Researcher: The target is acylphosphatase, and a 92-residue minibinder covers a patch where one of its strands runs beside a helix.

Target sequence: MAQKTIRAVVSGRVQGVCFRAYTREAALRYGVKGWVRNLPDGSVEALVSGDADRVERMIAWLHQGPPSSRVSRVTLEEIEPPDEQFTAFEIRYW

Starting binder: MSRAELLGEELVREIRELAEEKGADLVPFITFPPDGTFAIVSAVRHRLSNGTSTYEVVDRLRSTFRADPPEAERRLREQLRLFEEAVEELAQ

In silico complex, binder last:
Amino acid sequence: MAQKTIRAVVSGRVQGVCFRAYTREAALRYGVKGWVRNLPDGSVEALVSGDADRVERMIAWLHQGPPSSRVSRVTLEEIEPPDEQFTAFEIRYW
Amino acid sequence: MSRAELLGEELVREIRELAEEKGADLVPFITFPPDGTFAIVSAVRHRLSNGTSTYEVVDRLRSTFRADPPEAERRLREQLRLFEEAVEELAQ
Repeated sequence: MAQKTIRAVVSGRVQGVCFRAYTREAALRYGVKGWVRNLPDGSVEALVSGDADRVERMIAWLHQGPPSSRVSRVTLEEIEPPDEQFTAFEIRYW
Repeated sequence: MSRAELLGEELVREIRELAEEKGADLVPFITFPPDGTFAIVSAVRHRLSNGTSTYEVVDRLRSTFRADPPEAERRLREQLRLFEEAVEELAQ
């Protein structure tokens, strides 16, 4: 099964709307790993890793976001998987 | 997968093919929230030289609706029409 790792930066009304918690929930539902965090500029950054078809579903979700959000822009970069393997999907504060 | 989910995936494939034929970088995304709805968000893709892409969401193409036929079929046909209009505008 092909693997894919992407870095996403999600902009719009995306902080203060539980975006990170919903992202973790969606990641668990789609079966992908990585992390999500708030950025100082008001955007949300996520690193998403897993089977390519599952990552694509997660990418689609990131364009929608949680019910109270309003996503206006998503920037995506496919990256090489880090040597360290992810075992979960985490919320990061750093 | 429900009939509406299958129709939605087929619609997204058709939209992507149309955008490619017209040379428009308009990309649809479909999601299936747990509450029995589904949503379509479409964005203009801007490809950057370093392999990064930025997707600007087009608000008028955002739709959320119930996955129940025939509402789903009607709403998906409307979404296709709106997408075709957007592709024509972008191709100019």

How do they meet?

Modeller: The binder's third strand pairs with target S72, V74 and L76, while its first two strands lie against target A60, W61, H63 and Q64. Every structure and effect here is predicted, and none comes from measurement.

Researcher: Round one changes the binder's I to L at position 30, T to Y at 52 and Y to V at 55. I30 and T52 graze the target; Y55 rests against target H63 and L76 and pairs with V74.

Modeller: This is a far poorer predicted binder. No reliable pose emerges, so the loss of the tyrosine's packing is only a possible cause.

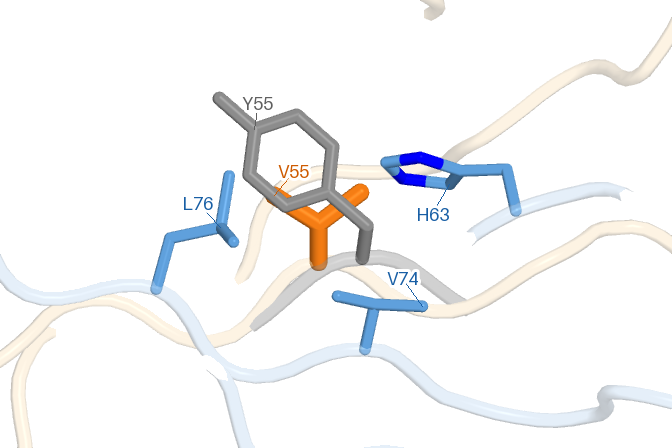
Y to V at position 55 near target H63, V74 and L76, with the old side chain gray, the new orange and target residues blue. Dashes in these pictures mark polar contacts in a single prediction; the discussion ignores those that don't recur across predictions.

Researcher: What about Y to G at position 55, with E to L at 56, where glutamate forms a salt bridge with target R73?

Modeller: The pair is predicted to destabilize the complex greatly, again leaving the pose uncertain. Removing both ring and charge may leave the strand poorly anchored.

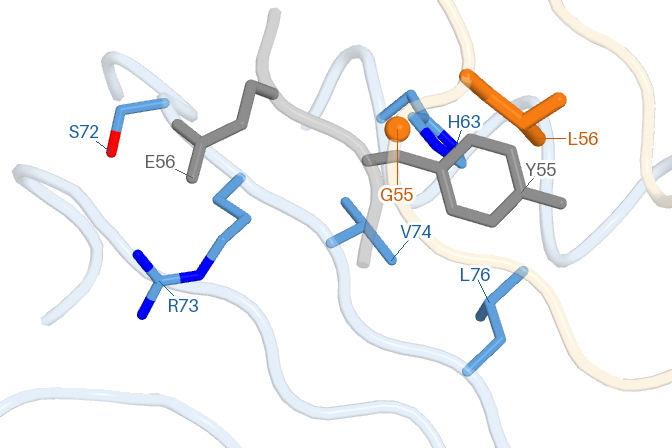
Y to G at position 55 and E to L at 56, near target H63, R73 and L76.

Researcher: Next come P to F at position 33, a loop residue without steady contact, and S to T at 53, which pairs with target L76.

Modeller: This is expected to be a stronger binder and becomes the working design. T53 keeps the pairing, and F33 brushes target W61 and Q64. Binder T31 trades packing on target A60 for a hydrogen bond to its backbone, and binder T52 settles against target E77. Threonine's preference for strands may contribute, though neither change is isolated.

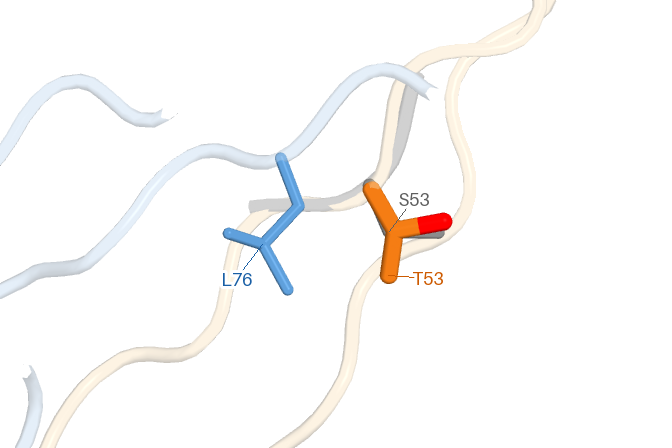
S to T at position 53, beside target L76.

Researcher: And F to V at position 33, T to N at 52 and T to Y at 54? T54 lies against target R73 and hydrogen-bonds to T75.

Modeller: Together they are expected to hurt. V33 loses its light contacts, while N52 still meets target E77. Y54 bonds to target R73 instead of T75, and binder E56 loses its salt bridge, perhaps displaced by the ring.

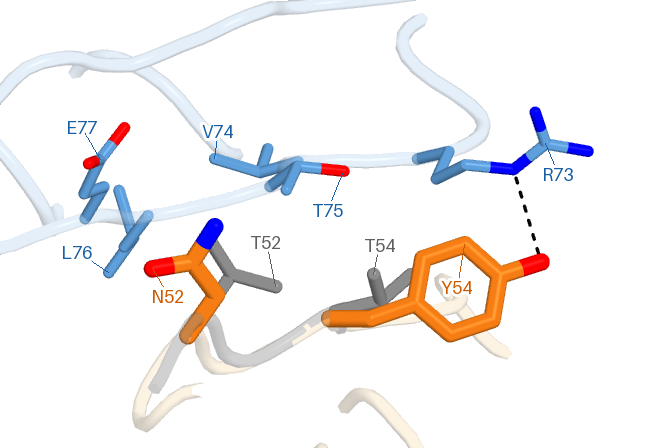
T to Y at position 54 and T to N at 52, along target R73 to E77.

Researcher: Round five has F to Y at position 29, which covers target I59, A60 and H63, and R to Y at 62, which bonds to target V71's backbone near R70.

Modeller: It is a poorer predicted binder. Y29 keeps those contacts, but Y62 only skims target Q64. Binder R60 takes over the backbone bond, and binder D59 loses its salt bridge to target R70, so loop rearrangement may be the cost.

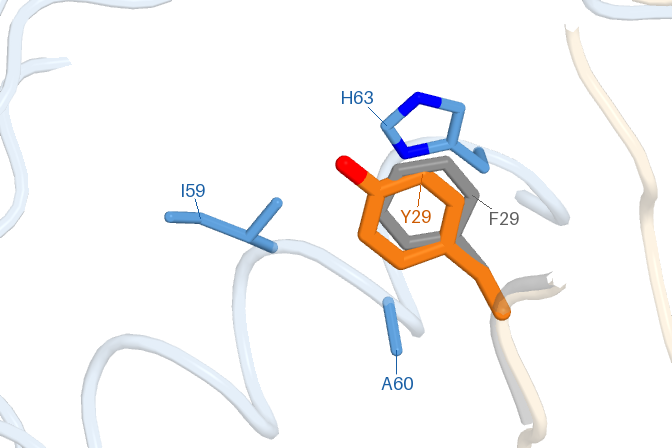
F to Y at position 29, beside target I59, A60 and H63.

Researcher: What of E to L at position 9, L to N at 48 and E to D at 56? Only E56 has a steady partner, target R73.

Modeller: These are predicted to stabilize the complex, and all carry forward. D56 keeps the salt bridge, N48 lightly touches target T75, and L9 makes no steady contact. A shorter acid may hold the bridge with less flexibility, but the credit cannot be divided.

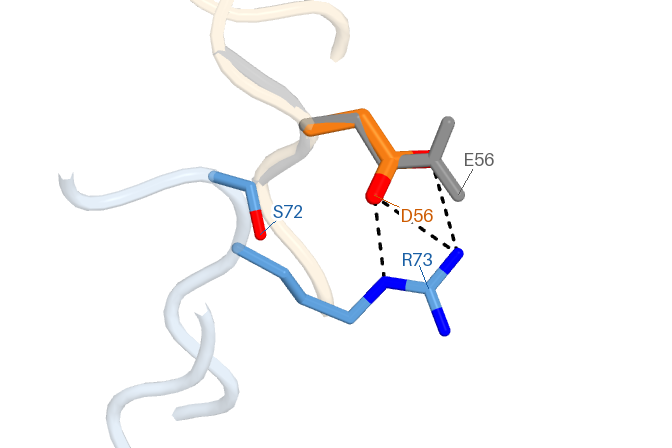
E to D at position 56, beside target S72 and R73.

Researcher: Now take V to Y at position 41, which sits against target H63 and Q64, and T to L at 52, against target E77.

Modeller: That is expected to be a much weaker binder. Yet both keep their partners, Y41 adds a bond to target A60's backbone, and L52 reaches target T75. The contacts don't explain it, though the ring may crowd the helix.

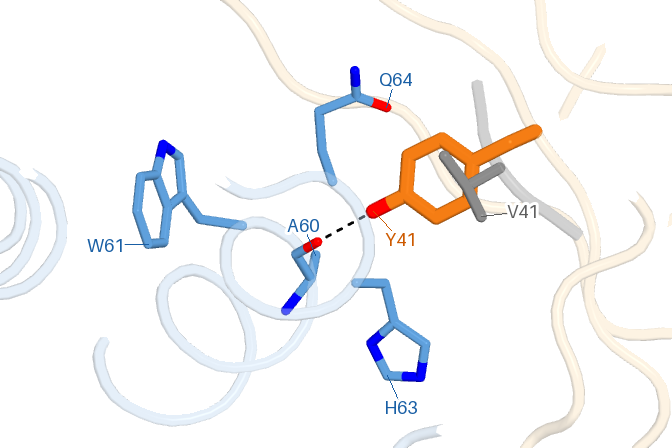
V to Y at position 41, near target A60, H63 and Q64.

Researcher: How about T to F at position 54 and D to V at 56, the polar partners of target T75 and R73?

Modeller: They are expected to hurt. F54 lies against both without the hydrogen bond, and V56 cannot form the salt bridge. Hydrophobic contact seems a poor substitute here.

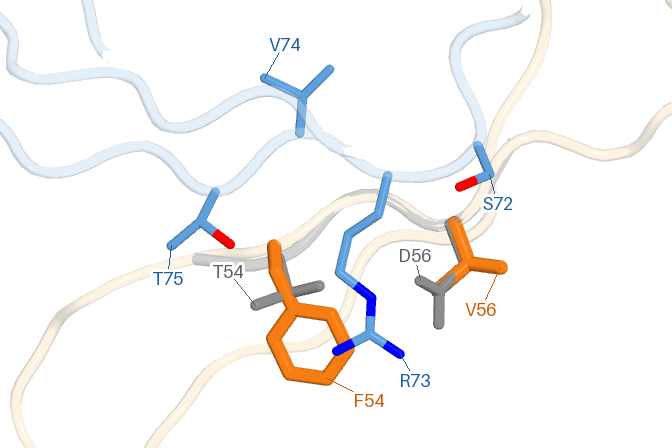
T to F at position 54 and D to V at 56, along target S72 to T75.

Researcher: Round nine brings P to G at position 34, which touches target R29, and Q to L at 79, a helix position without steady target contact.

Modeller: This better predicted binder becomes the working design. Neither new residue holds the target, but binder F32 gains a backbone hydrogen bond to target Y30. Glycine may let the loop adjust, or leucine may favor the binder's helix.

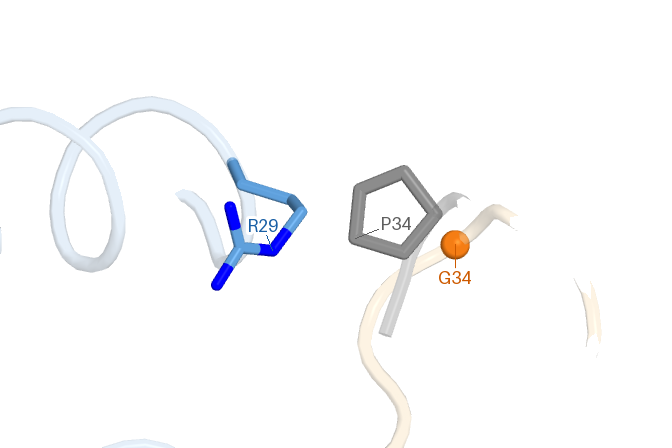
P to G at position 34, near target R29.

Researcher: And L to R at position 6, off the interface, with T to S at 64, which grazes target Q64?

Modeller: The result is expected to be a weaker binder. Neither new residue makes steady contact, so the interface explains little.

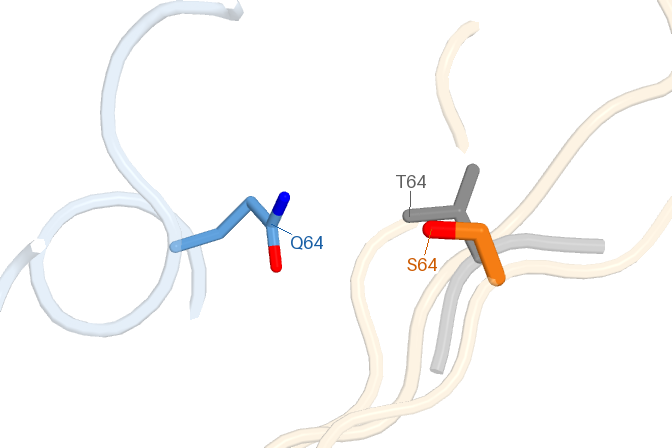
T to S at position 64, near target Q64.

Researcher: Suppose T to S at position 64 comes instead with G to P at 34 and S to A at 63, two positions lacking steady contacts.

Modeller: Predicted binding is about the same, and the working design stays. P34 regains target R29, while binder T31, F32 and F33 lose links to target W61, Y30 and Q64. Glycine therefore looks dispensable, and the arginine at position 6 becomes the likelier cause of the previous setback.

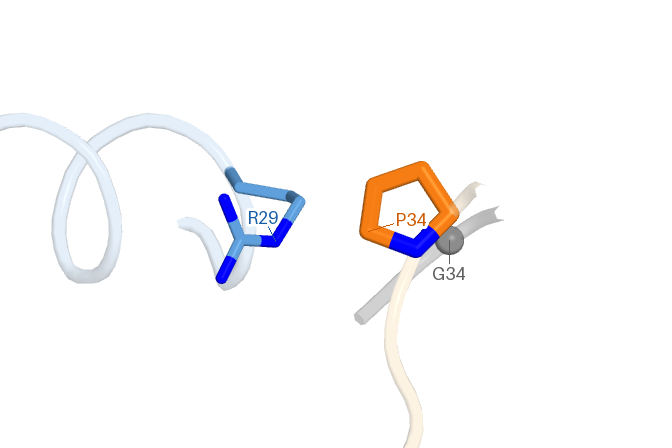
G to P at position 34, near target R29.

Researcher: Next are G to A at position 8, off the interface, T to S at 54 and R to V at 62. The latter two bond to target T75 and V71.

Modeller: The set is predicted to destabilize the complex. S54 preserves threonine's contacts, whereas V62 loses the backbone bond, making it the more plausible cause.

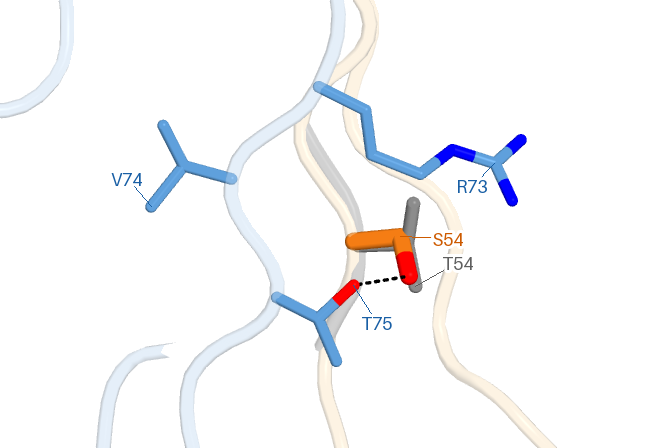
T to S at position 54, beside target R73, V74 and T75.

Researcher: What about A to K at position 39, against target Q64, and V to I at 57, which touches target V71 and pairs with S72?

Modeller: They are expected to hurt. Both retain their contacts, and I57 adds target H63, but binder T31 and F32 lose their bonds to target W61 and Y30. Extra bulk may shift the sheet.

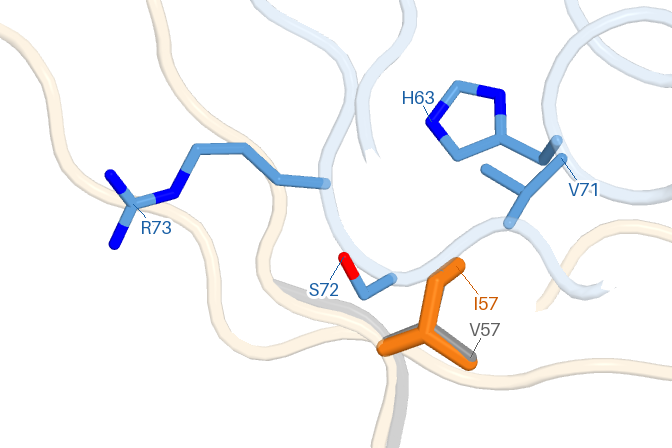
V to I at position 57, near target H63, V71 and S72.

Researcher: At those same sites, how do A to Y at position 39 and V to A at 57 fare?

Modeller: They give a poorer predicted binder. Y39 still meets target Q64, and A57 keeps its pairing but loses target V71. The same two bonds disappear, as does binder V41's contact with target Q64. Both rounds enlarge position 39, suggesting limited room there.

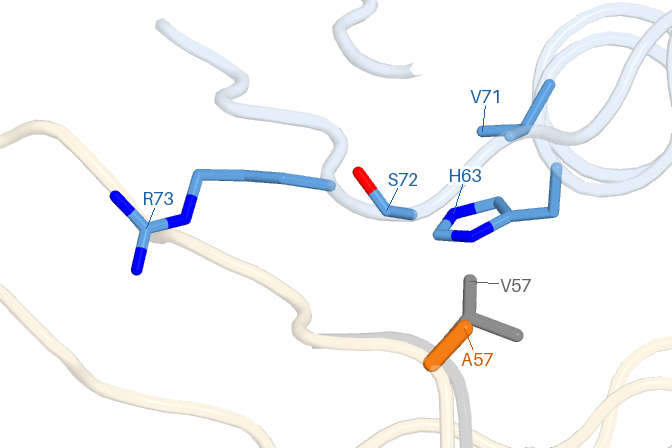
V to A at position 57, near target H63, V71 and S72.

Researcher: Consider Y to I at position 55, against target H63 and L76, with R to I at 62, bonded to target V71.

Modeller: This is expected to be a far weaker binder. I55 keeps its partners, though it may fill the space less well. I62 loses its bond, and the links to target R70 from binder D59, to W61's backbone and to Y30 also break, so the damage may be shared.

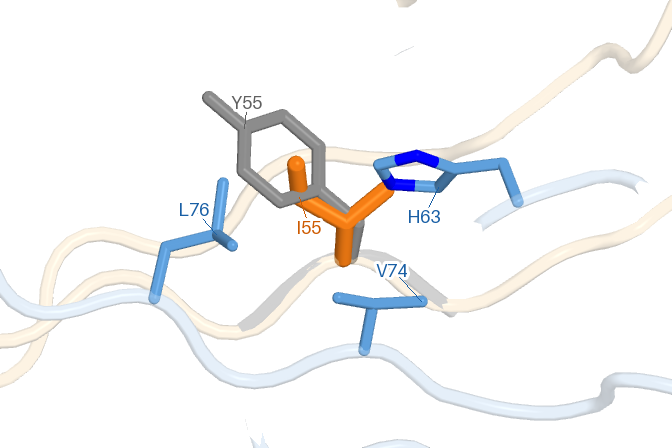
Y to I at position 55, near target H63, V74 and L76.

Researcher: And F to I at position 32, F to Y at 33 and A to Q at 43? These respectively bond to target Y30, rest on Q64 and graze H63.

Modeller: They are predicted to destabilize the complex severely. Y33 reaches target G65 and P67, and Q43 bonds to target H63. However, I32 loses contact, and binder T31 loses its bonds to target A60 and W61. The new interactions may pull the first strand out of place.

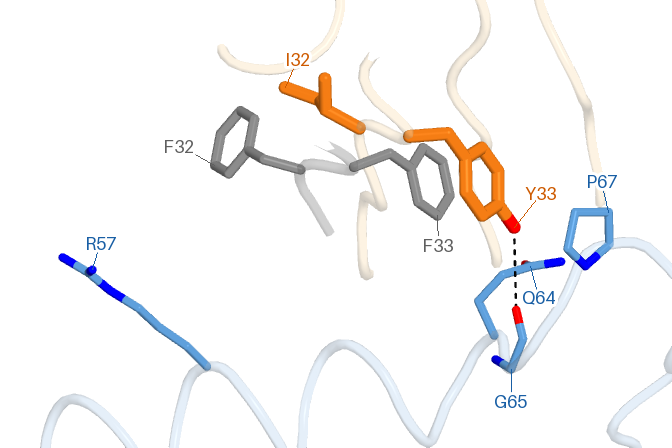
F to Y at position 33 and F to I at 32, near target Q64, G65 and P67.

Researcher: Which design comes out best?

Modeller: The working design from round nine, which includes the changes from rounds three and six, is a far better predicted binder than the start.

Its sequence: MSRAELLGLELVREIRELAEEKGADLVPFITFFGDGTFAIVSAVRHRNSNGTTTYDVVDRLRSTFRADPPEAERRLRELLRLFEEAVEELAQ

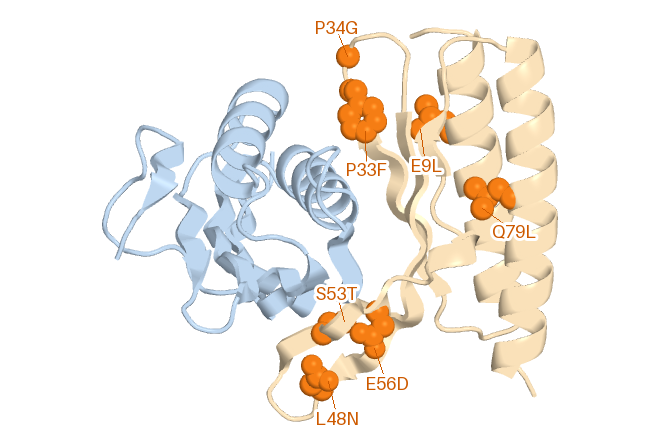
The final complex, with the target pale blue, the binder pale orange and side chains that differ from the start as orange spheres.

Researcher: What does this target want from a binder?

Modeller: The predictions favor a strand paired with target S72, V74 and L76 through binder V57, Y55 and T53. It carries an aromatic ring at 55, a small hydroxyl side chain at 54 for target T75, and an acid at 56 for target R73. Beyond it, binder D59 meets target R70, and binder R62 bonds to target V71's backbone. Over the helices, they favor phenylalanines at binder positions 29, 32 and 33, a hydrogen-bonding threonine at 31, and compact residues at 39 and 41.

Because the changes come in groups, these preferences are inferences. The predictions disfavor removing Y55 or R62, placing rings at 54 or hydrophobic residues at 56, and adding bulk against target H63 and Q64.